A surface that mixes greasy side chains with charged ones poses a chemical problem: a binder has to cover the first kind without burying the second unpartnered. This site is such a surface, spread over helices and loops of a type II toxin-antitoxin system prevent-host-death family antitoxin from Collinsella, possibly just one domain of it.

Target sequence: MPKTISSTTLRNGYNEVSAWCREKQEPVFATKNGVGDLVVMDIESYEQLMARLDVLKTLAEGYRDVVEGRTHSALEGVVRLREEFGL

Starting binder, a 90-residue minibinder with three helices: MEEVREEYRDYFDFFKDLLIKLYKKIKKSKGSSSEYKQLKIIIELIIEFIDKMLENFTSNPEEEIDEVSVILRRLFELLFELAKKIKKKQ

The two are predicted to dock like this:
Amino acid sequence: MPKTISSTTLRNGYNEVSAWCREKQEPVFATKNGVGDLVVMDIESYEQLMARLDVLKTLAEGYRDVVEGRTHSALEGVVRLREEFGL
Amino acid sequence: MEEVREEYRDYFDFFKDLLIKLYKKIKKSKGSSSEYKQLKIIIELIIEFIDKMLENFTSNPEEEIDEVSVILRRLFELLFELAKKIKKKQ
């Protein structure tokens, strides 16, 4: 279940909220006047979320390529990577 | 069939080795930016994808390999574009 705090708690207890986000690897939801206002998460958790979303989107695009018969070898991508980075 | 599966394992091990080399090369050049952290996470996820595919091959591995290869191409493109952004900023 998501952790929910008031805006006052966020303002007055920033260090505790920050530590919670990093320790639990879960977001904290801040309310203002009883209404949802902010989602707070540590930078590492945000980066992980963004990376996972990028991979998921890319898998969906690849699956679409398969279904639509766009068949290109992974080997071409390997050649590009090797040339660009001297591998 | 065991010999066929070993050949496909060697094929995918080749991709995993390449991904590890790429990671080491980029981490060596700069290790703390958000893009480097994203690159590390994406490489780990691609390796996990490859491992999962190797575990789940059925009796028709040639078709499954082709489908996985198509998906891998997209994943390598994603990785290539991120790596280019990192290199460009240096």
């Amino acid at each position: 279940m998501p952790k929910t705090i008031s805006s006052t708690t966020l303002r007055n207890g920033y260090n505790e909220v920050s530590a919670w986000c990093r320790e639990k690897q879960e977001p904290v939801f801040a309310t203002k006047n009883g209404v949802g206002d902010l989602v707070v998460m540590d930078i590492e958790s945000y980066e992980q979320l963004m990376a996972r979303l990028d991979v998921l989107k890319t898998l969906a695009e690849g699956y679409r390529d398969v279904v639509e018969g766009r068949t290109h070898s992974a080997l071409e991508g390997v050649v590009r990577l090797r040339e660009e980075f001297g591998l | 069939m065991e010999e066929v599966r070993e050949e496909y394992r060697d094929y995918f091990d080749f991709f995993k080795d390449l991904l590890i080399k790429l990671y080491k090369k980029i981490k060596k050049s700069k290790g703390s930016s958000s893009e480097y952290k994203q690159l590390k996470i994406i490489i780990e996820l691609i390796i996990e994808f490859i491992d999962k595919m190797l575990e789940n091959f059925t009796s028709n591995p040639e078709e499954e390999i082709d489908e996985v290869s198509v998906i891998l191409r997209r994943l390598f493109e994603l990785l290539f574009e991120l790596a280019k952004k990192i290199k460009k900023k240096q």

The structures and binding outcomes here are all predictions, with no measured affinities behind them. Each variant is compared with the baseline, the best design up to that point. Every replacement is made in the binder.

## Position 22, phenylalanine

How does L22→F, in the first helix, change binding to the target? It leaves predicted binding about as it is. Leucine rests against target F85 and L87, and phenylalanine meets the same pair. This greasy patch seems to accept the larger ring without rewarding it, so the baseline keeps L22.

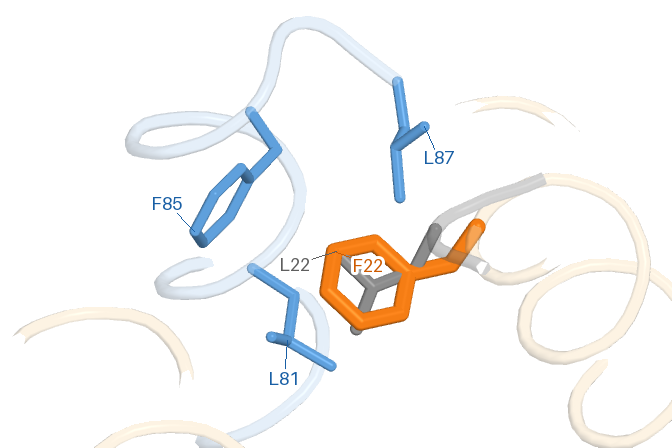
L22→F beside target L81, F85 and L87, with the old side chain gray, the new one orange and the target's residues blue. These views use one predicted model apiece and draw its polar contacts as dashes; only those that persist from model to model count as bonds in the text.

## Position 80

True or false: the F80→M variant would outperform the baseline. False, the two are predicted to roughly tie. In the third helix, either side chain lies against target R80, L81 and E84. A flexible nonpolar chain can apparently stand in for the ring. F80 stays.

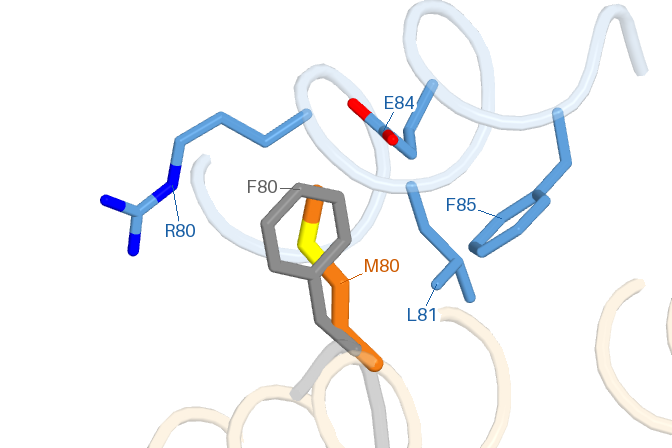
F80→M with target R80, L81, E84 and F85.

## Position 15

Claim: the F15→L variant and the baseline bind about equally. True or false? False; the variant is predicted to bind better. Phenylalanine in the first helix contacts target A74 and V78, whereas leucine only grazes V78. In the second helix, binder K37 trades its contact with target E47 for a salt bridge to E44, and binder Q38 reaches E47. The smaller side chain may let the helices settle more comfortably. F15→L joins the baseline.

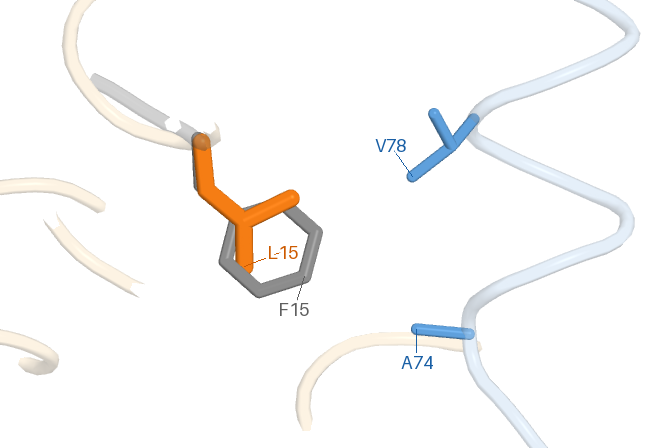
F15→L with target A74 and V78.

## Position 70, threonine

Does V70→T make this binder stickier? Yes, far stickier in the prediction. Valine in the third helix touches target D65 and V66. Threonine keeps V66, meets target T71 and hydrogen-bonds to the backbone of target H72, with a bond between the two backbones as well. Binder R74 gains a salt bridge to target E61, while binder S69 loses its bond to the backbone of target A74.

Threonine is nearly valine's shape but carries a hydroxyl, which probably suits a loop with exposed backbone groups. V70→T is carried forward.

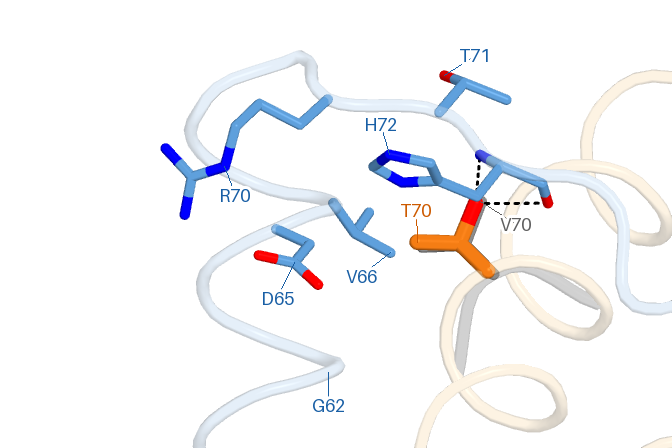
V70→T with target D65, V66, T71 and H72.

## Position 38

Does Q38→M help the binder stick to the target? No, it makes predicted binding worse. Glutamine in the second helix sits against target E47 and A51. Methionine only brushes these and target M50 and D54, and the salt bridge from binder R74 to target E61 disappears. A polar amide may be the better neighbor for this acidic stretch. Q38 stays.

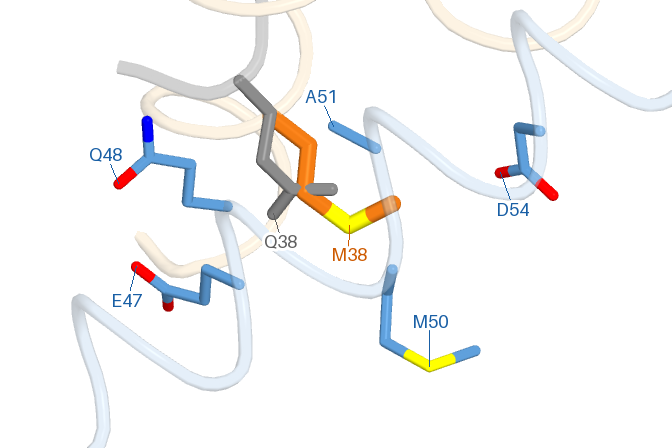
Q38→M with target E47, M50, A51 and D54.

## Positions 7 and 69

What do E7→I and S69→A together do to binding? They erode predicted binding severely. Position 7, in the first helix, has no lasting hold on the target in either form. In the third helix, serine skims target H72, S73 and A74, while alanine settles against A74 but has no hydroxyl to offer the loop.

Farther away, binder L18, L22 and K25 lose contacts with target R82, L87 and G86, respectively. This variant cannot show which replacement is responsible, and neither is kept.

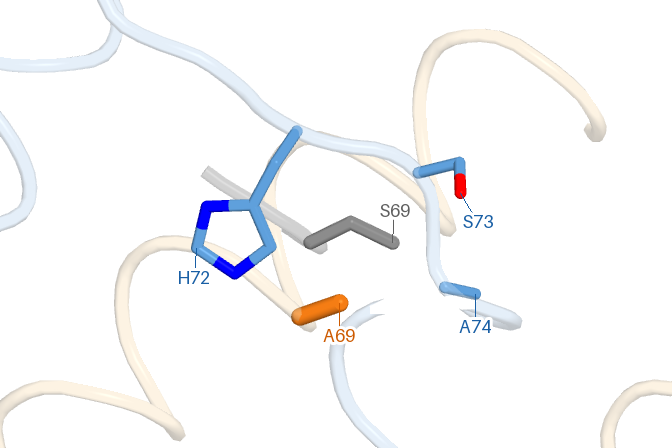
S69→A with target H72, S73 and A74.

## Positions 37 and 80

True or false: a variant with K37→Y and F80→M would outperform the baseline. False, it is predicted to fall far short. Lysine forms a salt bridge with target E44 and touches Q48; tyrosine lies against E44 and E47 and offers E44 only an uncharged hydrogen bond. Methionine keeps target R80, E84 and F85 but lets go of L81.

F80→M alone was harmless in the starting design, so suspicion falls on losing lysine beside the acids, although the baseline has since changed. Both are dropped.

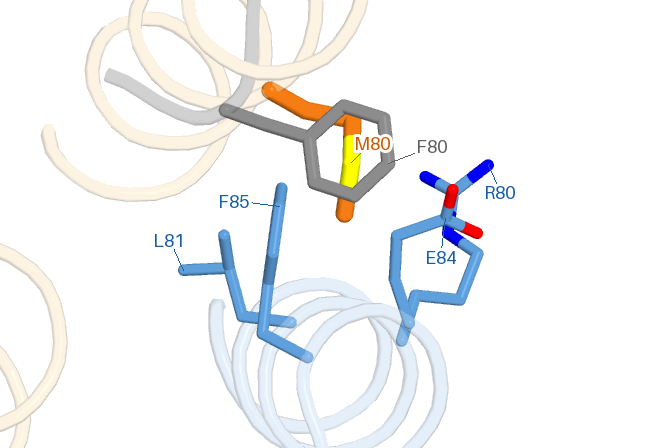
F80→M with target R80, L81, E84 and F85.

## Position 22, aspartate

Claim: the L22→D variant and the baseline bind about equally. True or false? False; the variant is predicted to bind far worse. Leucine covers target F85 and L87, but with aspartate no reliable bound arrangement emerges. The likely reason is the cost of taking a charged group out of water and pressing it against a greasy patch. L22 remains.

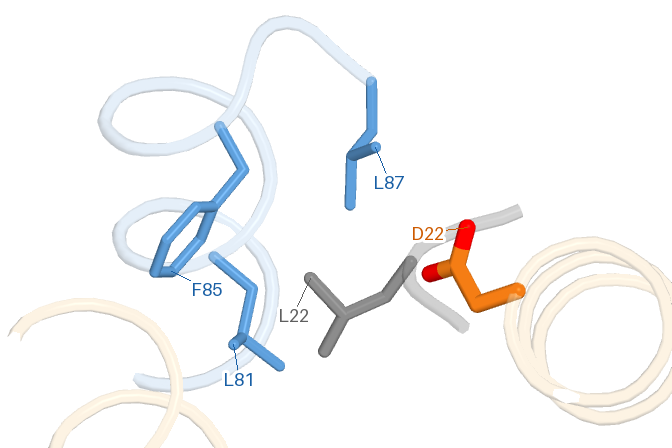
L22→D laid onto the baseline's pose, with target L81, F85 and L87.

## Position 70, tryptophan

Does T70→W make the binder stickier? No, it is expected to be far less sticky. Threonine fits against target V66 and T71 while bonding to the H72 backbone. The tryptophan variant cannot be placed on the target with confidence. Its large ring probably overfills a space that holds valine or threonine, and it lacks the hydroxyl. T70 stays.

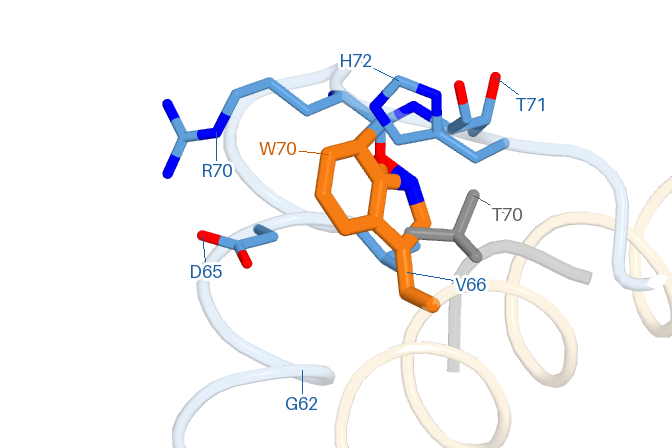
T70→W with target D65, V66, T71 and H72.

## Position 18

Would L18→A improve the binder's grip? No, it makes predicted binding much worse. Leucine in the first helix reaches both target R82 and L87, while alanine keeps only R82. Binder Y11 and F14 now touch target L75, and binder L15 touches target A74, but these additions do not compensate. A methyl group seems too short to cover this spot, so L18 is retained.

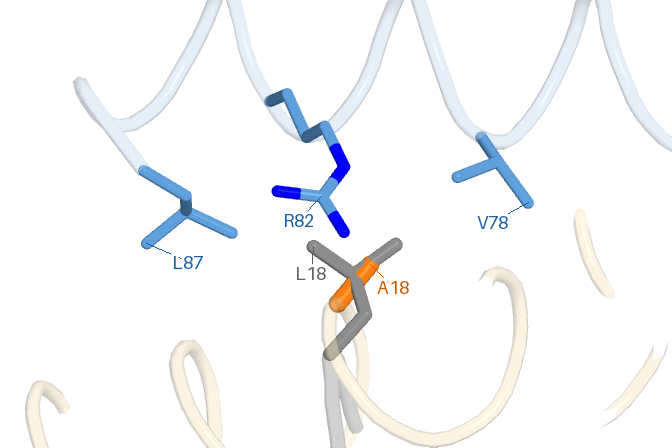
L18→A with target V78, R82 and L87.

## Positions 26 and 76

How do I26→R and F76→Y together change binding? They sharply erode it in the prediction. Isoleucine in the first helix touches target F85, a contact arginine gives up. Phenylalanine in the third helix nestles among target A74, G77, V78 and L81, whereas tyrosine shifts to L81 and F85. The first helix also loses its contacts with target R82, G86 and L87.

Both replacements bring polar groups to nonpolar surface, so either could be the cause. Neither is adopted.

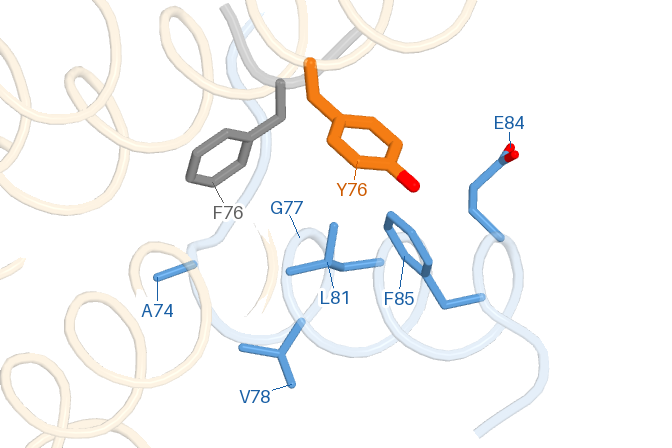
F76→Y with target A74, G77, V78, L81 and F85.

## Positions 18 and 22

True or false: the variant with L18→Q and L22→M would outperform the baseline. False, it is predicted to do far worse. Glutamine touches target V78 and hydrogen-bonds to R82, but abandons L87. Methionine keeps target F85 and L87 and adds L81, while binder K87 slips off F85.

Like alanine, glutamine at 18 leaves the contact with target L87 unmade, making it the likelier culprit, though this pair does not isolate it. Both leucines stay.

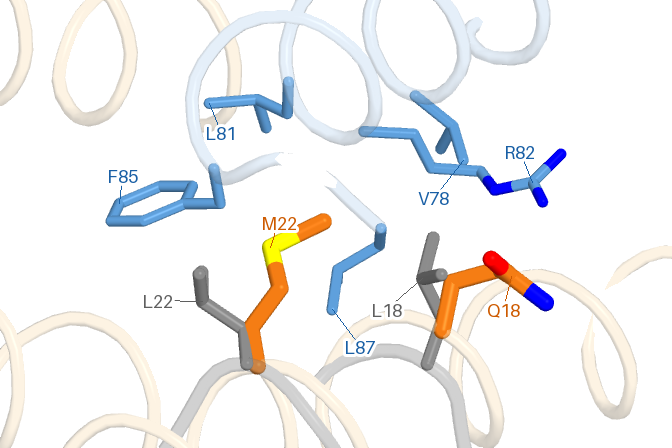
L18→Q and L22→M with target V78, L81, R82, F85 and L87.

## Positions 67 and 82

Claim: a variant with E67→H and L82→F binds about as well as the baseline. True or false? False; it is predicted to bind better. Both positions are in the third helix. Histidine touches target V66 just as glutamate does, and neither side chain at 82 stays in contact with the target. New contacts appear elsewhere: binder S34 with target E44, binder Q38 with target Q48, and binder L79 with target L81.

Removing a negative charge near an acidic target helix might help, as might altered packing inside the binder, but the credit cannot be divided. Both enter the baseline.

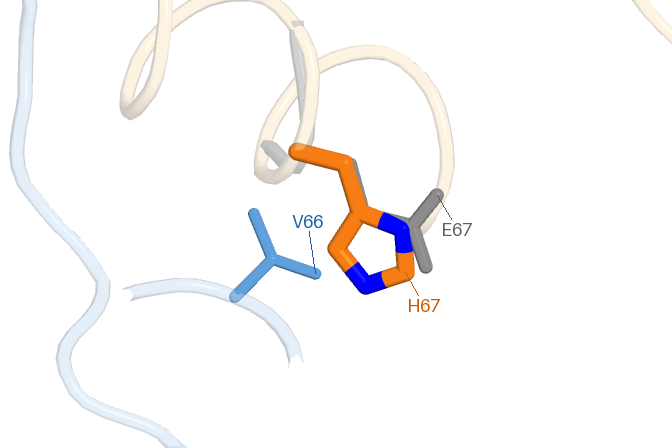
E67→H beside target V66.

## Positions 22 and 26

Do L22→M and I26→A make the binder stickier? No, it is predicted to be about equally sticky. Methionine keeps target F85 and trades L87 for L81, while alanine loses isoleucine's contact with F85. Binder K21 and L39 pick up target L87 and F85, respectively, perhaps offsetting the losses. The tie suggests that methionine is acceptable at 22 and isoleucine dispensable at 26, at least in combination. The baseline is unchanged.

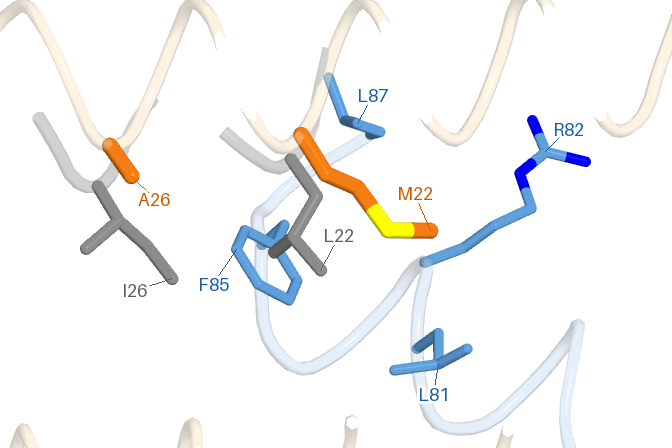
L22→M and I26→A with target L81, F85 and L87.

## Positions 11 and 69

Does combining Y11→E with S69→A help the binder stick? No, it makes predicted binding worse. Tyrosine in the first helix only grazes target A74, whereas glutamate meets V78 and forms a salt bridge with R82. Alanine at 69 again rests on target A74 in place of serine's light touch along the loop, and binder I26 loses target F85. The new salt bridge is not enough to carry the pair, which is set aside.

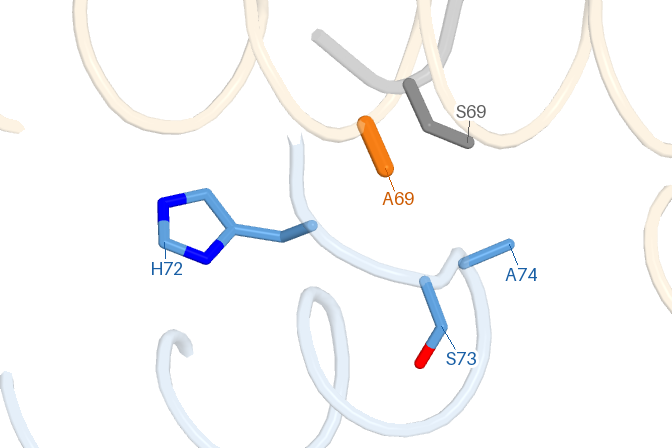
S69→A with target H72, S73 and A74.

## Position 11

What does Y11→E do by itself? It leaves predicted binding about where it is. Tyrosine's faint contact with target A74 goes, and glutamate finds no regular partner. Binder S69 here hydrogen-bonds to the backbone of target H72 and A74.

The comparison points to S69→A as the costly part of the previous pair, and fits its poor result alongside E7→I. Serine's ability to bond to the loop is a plausible reason, though those bonds come and go between designs. Y11 stays.

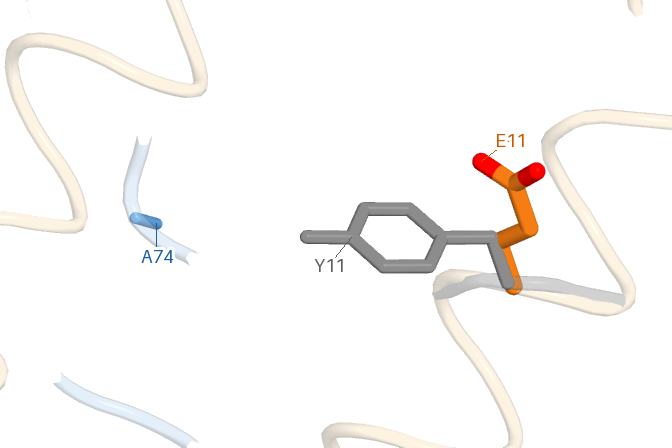
Y11→E near target A74.

## Position 73

True or false: the R73→H variant would outperform the baseline. False, the prediction is roughly a tie. Both side chains lie against target H72 from the third helix, and binder L18 adds a contact with target V78. Arginine's full positive charge seems unnecessary here. With nothing gained overall, R73 remains.

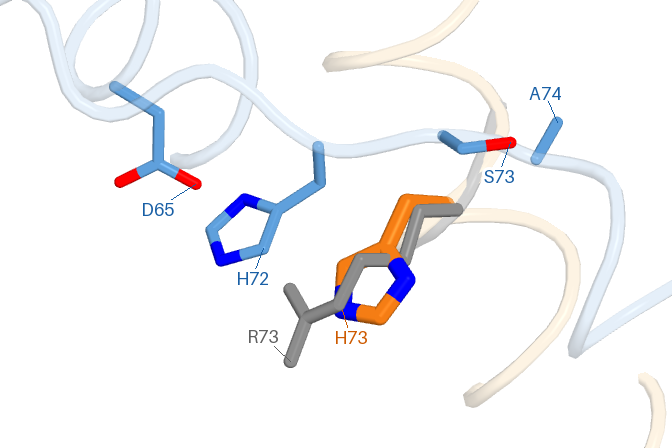
R73→H with target D65, H72, S73 and A74.

## Position 8

Claim: the Y8→E variant and the baseline bind about equally. True or false? True, about equally in the prediction. Neither side chain at this early position in the first helix engages the target, which probably explains why such a large chemical change matters so little. Y8 is kept.

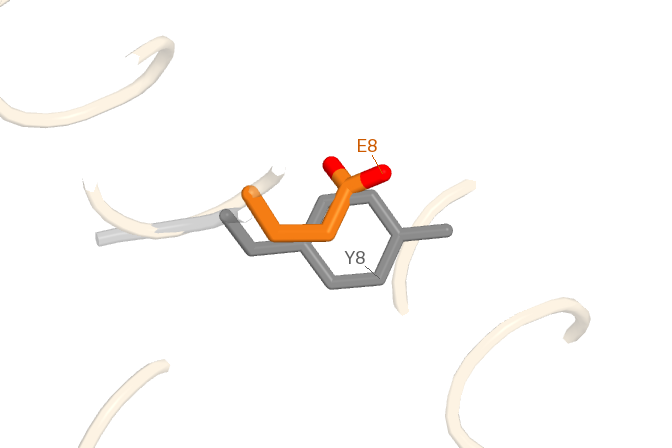
Y8→E, with no target residue close enough to be drawn.

## What this target wants

The best design carries F15→L, E67→H, V70→T and L82→F. It is predicted to bind far better than the starting binder, with a confidently modelled interface.

Final sequence: MEEVREEYRDYFDFLKDLLIKLYKKIKKSKGSSSEYKQLKIIIELIIEFIDKMLENFTSNPEEEIDHVSTILRRLFELLFEFAKKIKKKQ

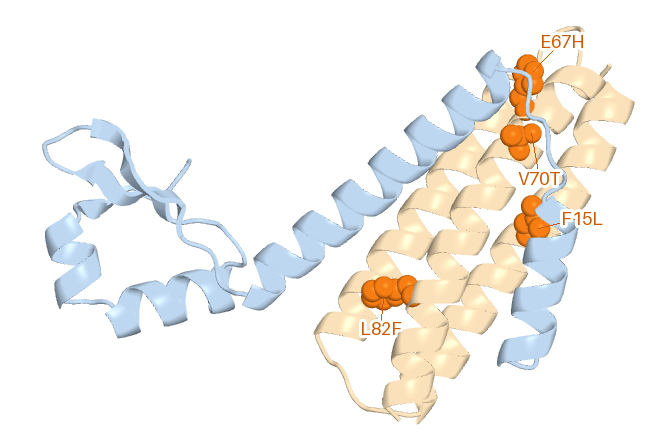
The whole final complex, with the target pale blue, the binder pale orange and the side chains that differ from the start as orange spheres.

The predictions favor a compact hydroxyl-bearing side chain where the binder meets the target loop around H72. Threonine at binder position 70 gives the largest single gain, and serine at 69 appears worth keeping.

They also favor substantial nonpolar side chains over the target's stretch from A74 to L87: leucine at binder 18, leucine or a similarly greasy residue at 22 and, less certainly, phenylalanine at 76. At binder 15, leucine does better than phenylalanine. Binder I42, L45, F49, L75 and L78 cover target V55, T58 and L59, though no variant tests them.

Beside the target's acids, the modelled interface uses polar or positive partners: binder K37 and Q38 near target E44 and E47, binder R74 against target E61 and D65, and binder K87 against target E84. Binder positions 8, 11, 73 and 80 tolerate the single replacements tried.

The clearest things to avoid, on these predictions, are a negative charge at binder 22, a bulky ring at 70, a truncated side chain at 18 and methionine in place of glutamine at 38.